The target is a bacterial YgiT-type zinc finger protein.

Target sequence: MIRHCNICKTGELKPGLTHVTLNRKSAIIIIKDVPAEICDNCGEFYLDEPRTEAVLAIAENASRSGSEVEIKRFQAA

Starting nanobody, numbered sequentially along the chain: QLQLVESGGGLVQAGGSMRLSCAASRNIDFLYMGWHRQAPGKQRELVAKIGDDETDYADSVKGRFTISRDNTKNTVYLQMNSLKVEDTAVYYCAAGLSERSIAYWGQGTQVTVSS

The two are predicted to dock like this:
């Protein structure tokens, strides 16, 4: 099953790793090496729900430290 | 896991106003939030989106609709003014990790604008 990018309408989604940057007014959380489907034309990334939940959990935990910038590495389940 | 529940829809006369709410089952601080709509026989379309510092609107609703969020209540709002019959649709709350990548959808709430 080949999925096409919903943004550019022409690229194919390919498995890869992306960095996800999450912004909050007082904090920036960067989560490195997140497995994602990535458009080979425009570079937009797509995460399924389990990976999205994992990314959010990492970000929420990091935000509790009170740091303004956190860089974390995604750990696959 | 994240559940989005829309409310506030119903019947309203053209020219009227209506406010939609979307309650999230968890913290939305890091999420791009948005409203989409789908009229009968049409594709679902973006209405409005809101990130950390930015809002954006479809041309057809610009100046009439306002998206806002209250992260302390995990809720997103859509204030709809000067409603037109063409605004009749099911309105869906949406959430994702990027401004264009949607991972979660609500069940939708019907908005019907009568002439």
């Amino acid at each position: 099953m080949i999925r096409h990018c919903n943004i550019c309408k022409t690229g194919e989604l390919k498995p890869g790793l992306t960095h996800v940057t999450l912004n909050r007014k007082s904090a920036i959380i960067i989560i490195k090496d997140v497995p994602a489907e990535i458009c080979d034309n425009c570079g937009e990334f797509y995460l399924d729900e389990p990976r999205t939940e994992a990314v959010l959990a990492i970000a929420e935990n990091a935000s509790r430290s009170g740091s303004e910038v956190e860089i974390k590495r995604f750990q696959a389940a | 896991q994240l559940q989005l529940v829309e409310s506030g829809g119903g019947l309203v006369q053209a020219g009227g106003s209506m406010r939609l709410s979307c309650a999230a089952s968890r913290n939305i601080d890091f999420l791009y939030m948005g409203w989409h709509r789908q009229a009968p026989g049409k594709q679902r379309e973006l209405v409005a989106k809101i990130g950390d510092d930015e809002t954006d609107y479809a041309d057809s609703v610009k100046g009439r609709f306002t998206i806002s969020r209250d992260n302390t209540k995990n809720t997103v709002y859509l204030q709809m003014n000067s409603l037109k019959v063409e605004d009749t649709a099911v309105y869906y709350c949406a959430a994702g990790l990027s401004e264009r990548s949607i991972a979660y959808w609500g069940q939708g709430t019907q908005v019907t604008v009568s002439s």

All structures and binding outcomes here are computational predictions, not measurements.

## Variant 1: F30W/A103V

F30W in CDR1 and A103V in CDR3 left computed binding about level. The tryptophan occupied much the same patch as the phenylalanine, around target L22, I29 and A59, and the valine reached target E49 as well as T52. However, binder R26 lost its salt bridge to target E60, and CDR3 lost hydrogen bonds. The starting design remained the incumbent.

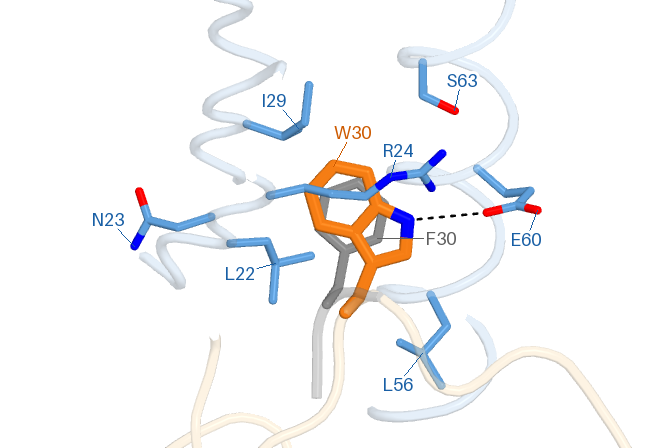
F30W, with the old side chain gray, the new one orange, and target residues including L22, R24 and I29 blue. The close-ups each come from a single predicted structure, whose polar contacts are dashed; only those that persist from model to model count as bonds in the text.

## Variant 2: F30W/L97V

Pairing F30W with L97V in CDR3 also made little predicted difference. W30 hydrogen-bonded to target E60, while V97 traded target V55 for V20, L22, F45 and L47. Losing the bonds from binder R26 and S98 to target E60 and E44 may have offset that broader packing.

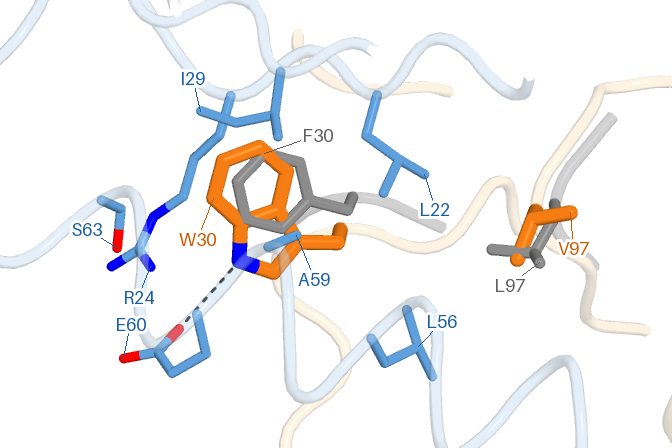
F30W/L97V near target L22, I29, L56 and E60.

## Variant 3: M33V/S101N

With M33V in CDR1 and S101N in CDR3, the modelled interface held steady. Neither residue at position 33 engaged the target consistently. N101 rested against target F45, whereas the serine had hydrogen-bonded to its backbone.

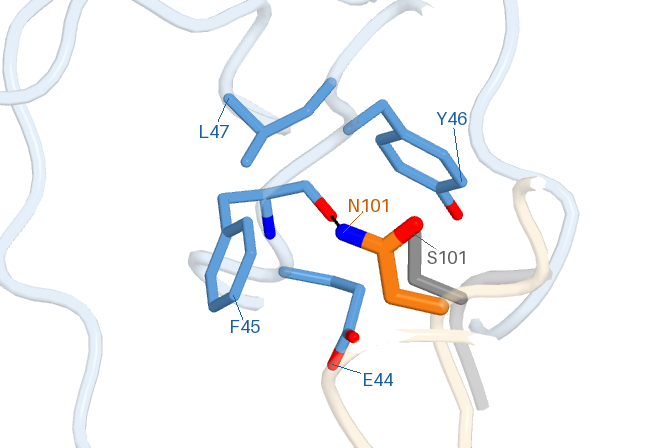
S101N beside target E44, F45, Y46 and L47.

## Variant 4: D52N/S98N

D52N in CDR2 and S98N in CDR3 were together expected to neither help nor hurt. Binder D52 had leaned on target R24, which the asparagine only grazed. N98 kept the serine's hydrogen bond to target E44 and added one to the F45 backbone, so loss and gain may have cancelled.

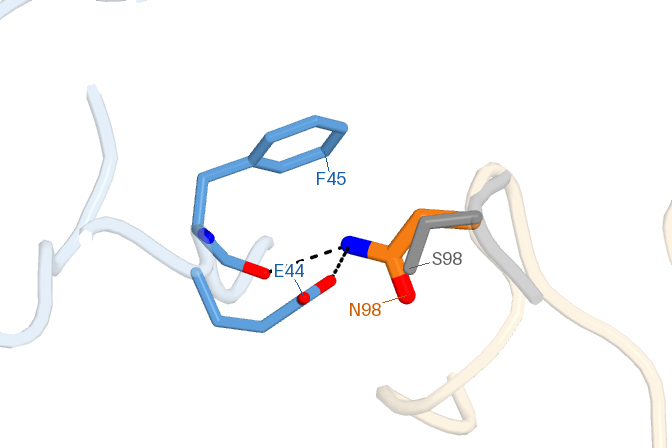
S98N with target E44 and F45.

## Variant 5: F30W/G51D/A103V

The modelled interface improved with F30W/G51D/A103V, which became the incumbent. In CDR2, where glycine had made no lasting contact, D51 formed a salt bridge with target R24. The backbones of binder W30 and L31 now hydrogen-bonded to that arginine too. Only G51D separated this design from variant 1, so it made the difference in this background, probably by giving R24 a countercharge and holding it against CDR1.

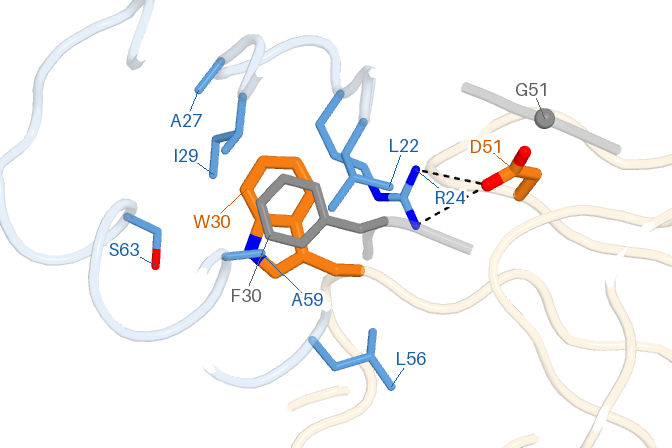
F30W and G51D among target L22, R24, A27 and I29.

## Variant 6: R26K/Y104W

R26K in CDR1 and Y104W in CDR3 brought no appreciable change in computed binding. The lysine kept the salt bridge to target E53 but dropped the one to E60. The larger ring at 104 reached target L56, and its hydrogen bond moved from E53 to E49.

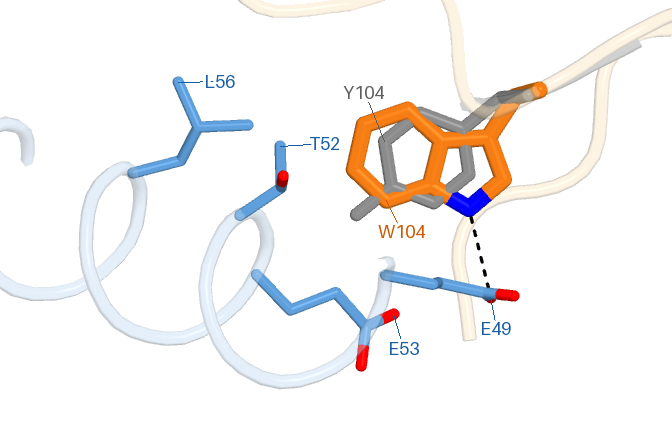
Y104W against target E49, T52, E53 and L56.

## Variant 7: D29E/W30F

The CDR1 pair D29E/W30F was predicted to bind much like the incumbent. The longer glutamate gained a hydrogen bond to target S26. The smaller ring gave up target A27, and the binder's L31 backbone lost its bond to target R24.

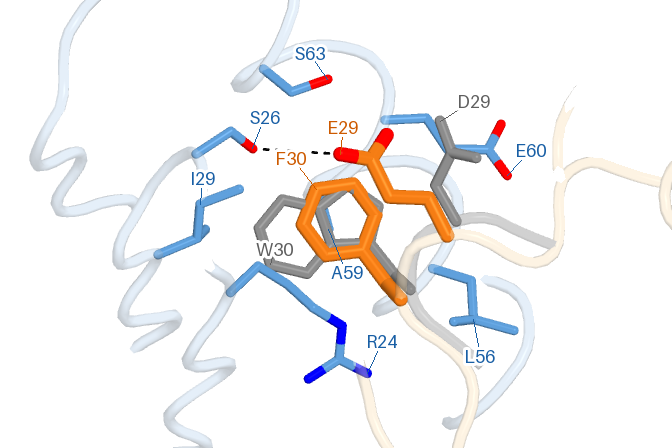
D29E/W30F near target R24, S26 and I29.

## Variant 8: S101N

Computed binding went up with S101N alone, and the substitution was kept. The incumbent's serine had no stable partner, whereas the asparagine hydrogen-bonded to the backbone of target F45 and L47. An amide both donates and accepts, which plausibly suits exposed backbone. These bonds were absent in variant 3, so the benefit seems to depend on the surrounding binder sequence.

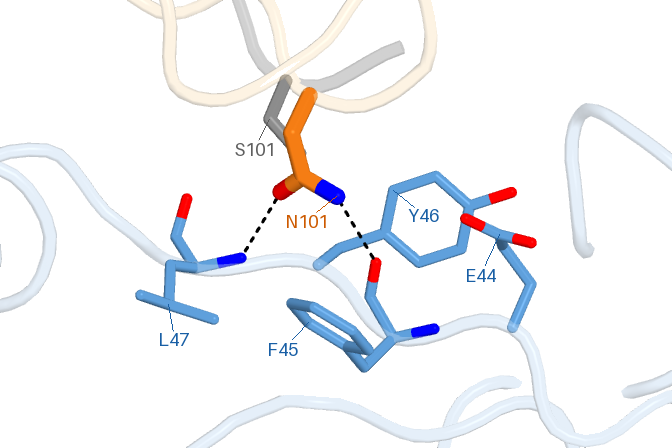
S101N alongside target F45, Y46 and L47.

## Variant 9: D29E/W30F

On the new incumbent, D29E/W30F again left the modelled interface no better or worse. E29 once more reached target S26, and F30 covered most of the tryptophan's patch, suggesting that either ring could serve.

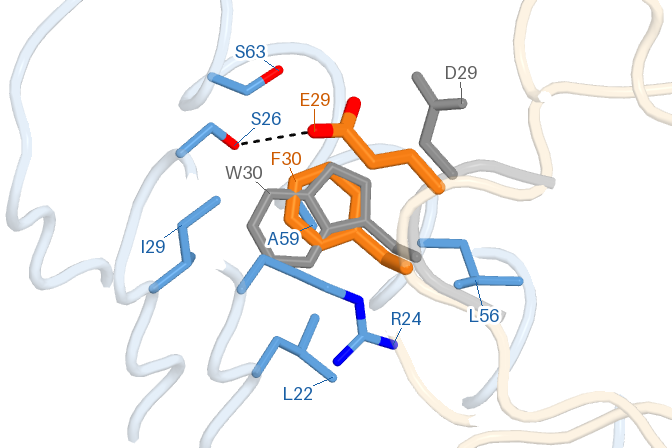
D29E/W30F with target L22, R24, S26 and A59.

## Variant 10: R26F/D53E

R26F in CDR1 with D53E in CDR2 sent computed binding sharply down. The arginine had bridged target E53 and E60, while the phenylalanine found no regular partner. Binder D53 had formed a salt bridge with target K25, which the glutamate scarcely reached. Lost charge pairing is the likely cause, though the two substitutions cannot be separated.

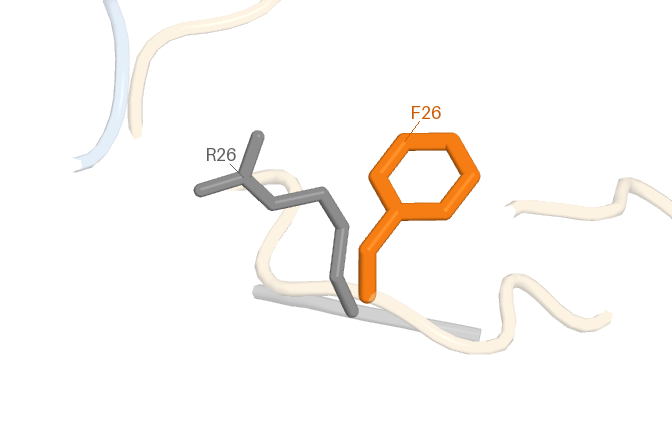
R26F, with the old binder overlaid on the new pose and no target residue near enough to draw.

## Variant 11: R26L/D29Q/D53N

The modelled interface deteriorated with R26L/D29Q/D53N. Neutral residues at 26 and 53 forfeited the same salt bridges, and Q29 hydrogen-bonded to target E60 in place of the backbone bond to R24. This again suggested that the charges mattered, without showing which.

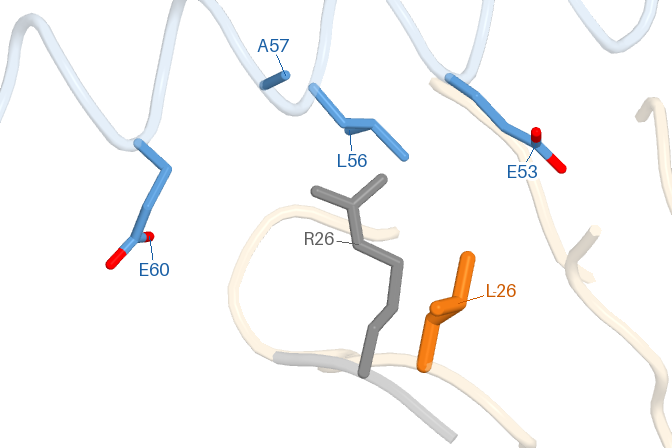
R26L facing target E53, L56, A57 and E60.

## Variant 12: W30T

W30T on its own was expected to hurt badly. The tryptophan had spanned target L22, R24, A27, I29, A59 and S63, and with threonine the binder could not be placed reliably. A small polar side chain presumably cannot fill this largely hydrophobic site between strands and helix.

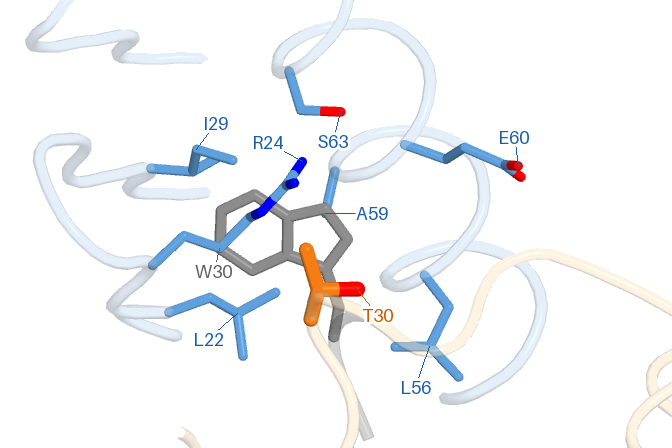
W30T amid target L22, R24, I29 and A59.

## Variant 13: S98N/R100N

The CDR3 pair S98N/R100N raised computed binding and was carried forward. N100 still lay against target I7 and E44, with a hydrogen bond replacing the arginine's salt bridge to E44. Position 98, previously unengaged, brushed target F45, and binder N101 now packed there too. The loop may have seated better, but these modest changes do not clearly explain the gain or assign it to either substitution.

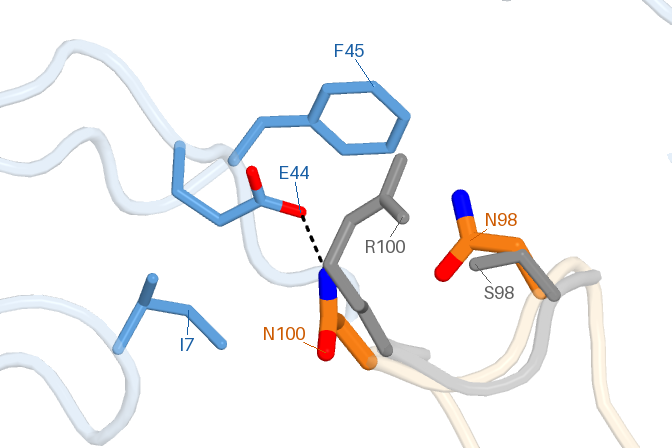
S98N/R100N with target I7, E44 and F45.

## Variant 14: W30L/N100R

Computed binding fell with W30L/N100R. The leucine lost the tryptophan's contacts with target L22, A27, I29 and S63, and binder R26 let go of target E53, although R100 recovered its salt bridge to target E44. An underfilled site at 30 would fit the threonine result, but restoring the arginine may also have contributed.

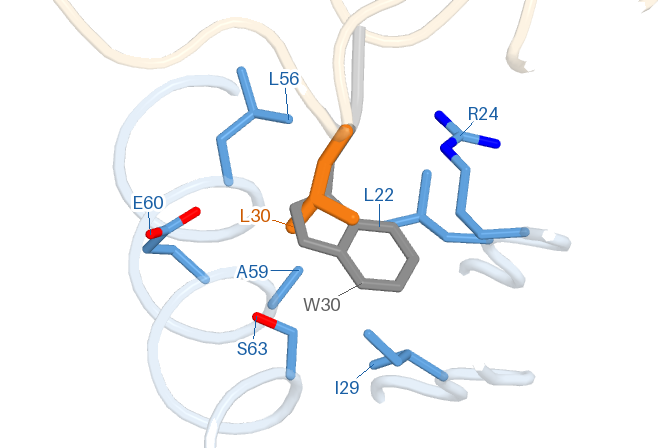
W30L near target R24, I29, A59 and E60.

## Variant 15: L31G

With L31G in CDR1, the modelled interface deteriorated severely. The leucine's contact with target L56 vanished, as did the bond from binder D52 to the backbone of target K25. Glycine removes hydrophobic surface and may also loosen the loop that presents W30.

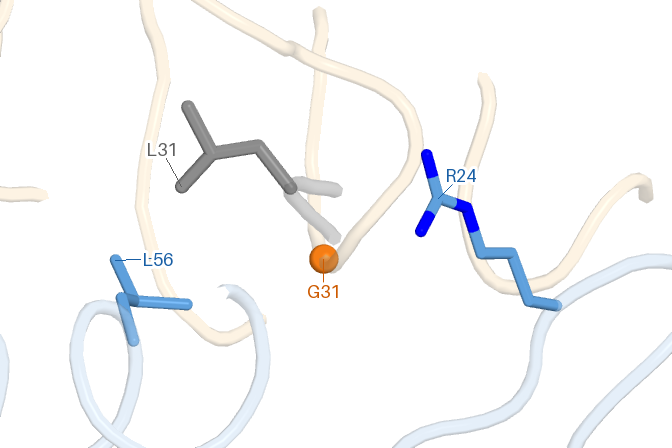
L31G beside target R24 and L56.

## Variant 16: L31Y

L31Y was also expected to hurt, though less. The tyrosine still touched target L56, but binder L97 shifted from target T52 and V55 toward V20, L22 and F45. Taken with the glycine result, this suggested a space that leucine fills and a larger ring crowds.

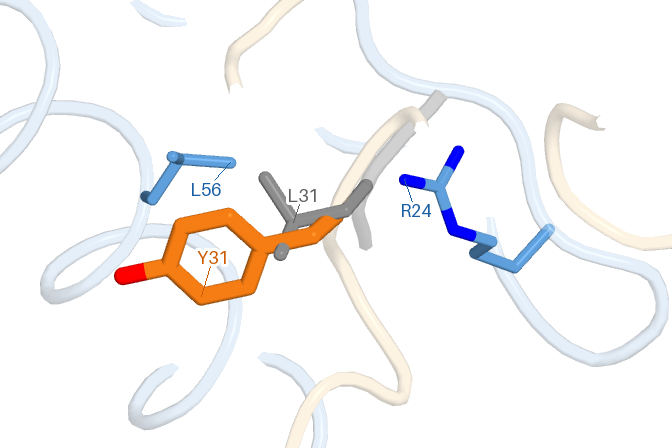
L31Y beside target R24 and L56.

## Variant 17: W30Y/Y104K

W30Y/Y104K produced a large drop in computed binding. Y30 met only target R24 and E60, perhaps because its hydroxyl was ill suited to a patch that accepted phenylalanine. K104 lost the tyrosine's hold on target E49, T52 and E53 and formed no salt bridge, despite the nearby acids. Either change could have dominated.

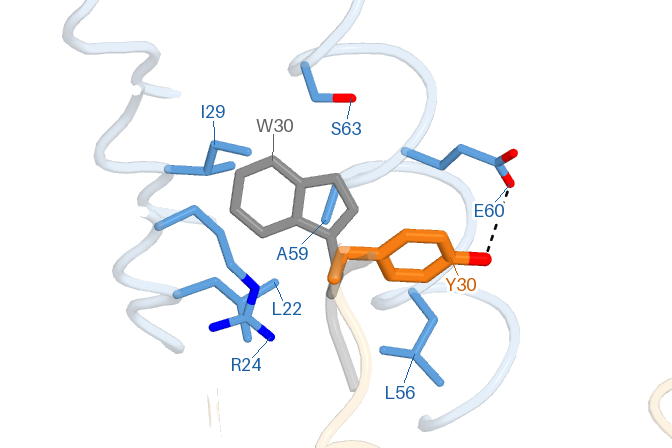
W30Y with target L22, R24, I29 and E60.

## Variant 18: D29E/L97V

D29E/L97V improved the modelled interface and became the incumbent. E29 kept the backbone bond to target R24 and added a hydrogen bond to S26. V97 retained target L47 but gave up T52, V55 and L56, so packing offers no obvious explanation. Both substitutions had appeared earlier in pairs that left predicted binding level, and neither was tried alone.

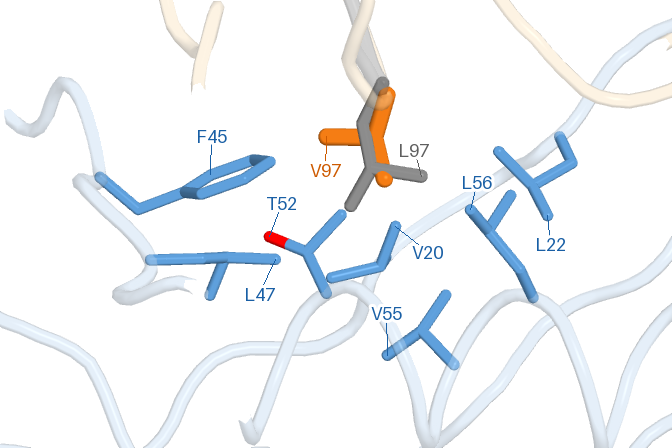
L97V among target L47, T52, V55 and L56.

## Variant 19: N27R

N27R in CDR1 left computed binding essentially unchanged and was not kept. Like the asparagine, the arginine lay against target E60 without forming a salt bridge.

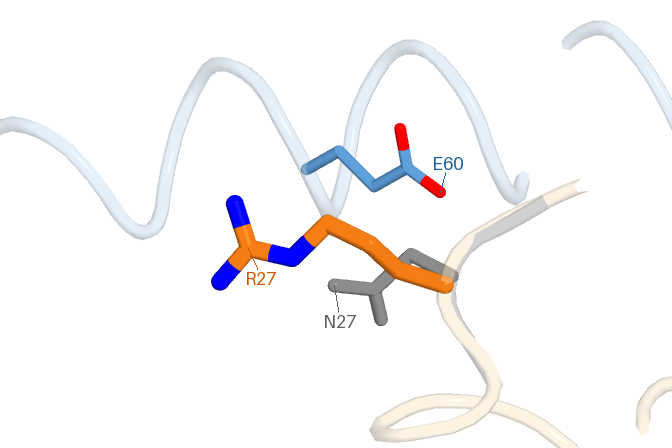
N27R next to target E60.

## The design and its target

The best design was variant 18, carrying D29E/F30W/G51D/L97V/S98N/R100N/S101N/A103V. Its predicted binding was far better than that of the starting nanobody, with moderate confidence in the modelled interface.

Final sequence: QLQLVESGGGLVQAGGSMRLSCAASRNIEWLYMGWHRQAPGKQRELVAKIDDDETDYADSVKGRFTISRDNTKNTVYLQMNSLKVEDTAVYYCAAGVNENNIVYWGQGTQVTVSS

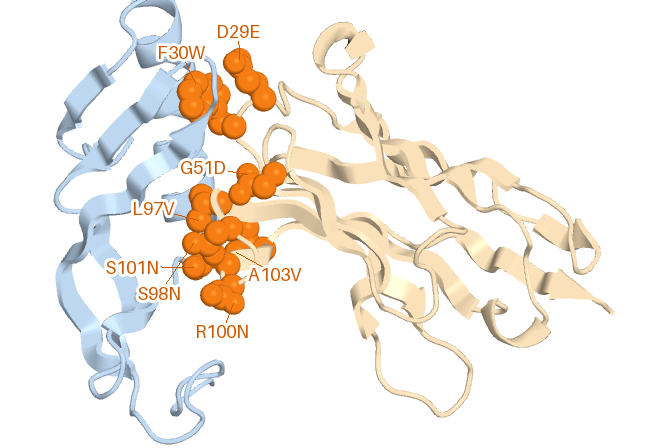
The final complex, with the target pale blue, the binder pale orange, and side chains that differ from the start as orange spheres.

The predictions favor a hydrophobic core in CDR1: tryptophan or phenylalanine at 30 against target L22, I29 and A59, and leucine at 31 against target L56. Around it they favor complementary charges, with binder D51 and D53 meeting target R24 and K25, and a basic residue at 26 meeting target E53. In CDR3 they favor asparagine at 101 for the backbone of target F45 and L47, and probably an aromatic ring at 104 on the helix. Binder E29, V97, N98 and N100 are supported only in combination.

The substitutions to avoid are threonine at 30 and glycine or tyrosine at 31. On the weaker evidence of combined changes, the predictions also disfavor leucine or tyrosine at 30, lysine at 104, and giving up the salt bridges at binder positions 26 and 53 together.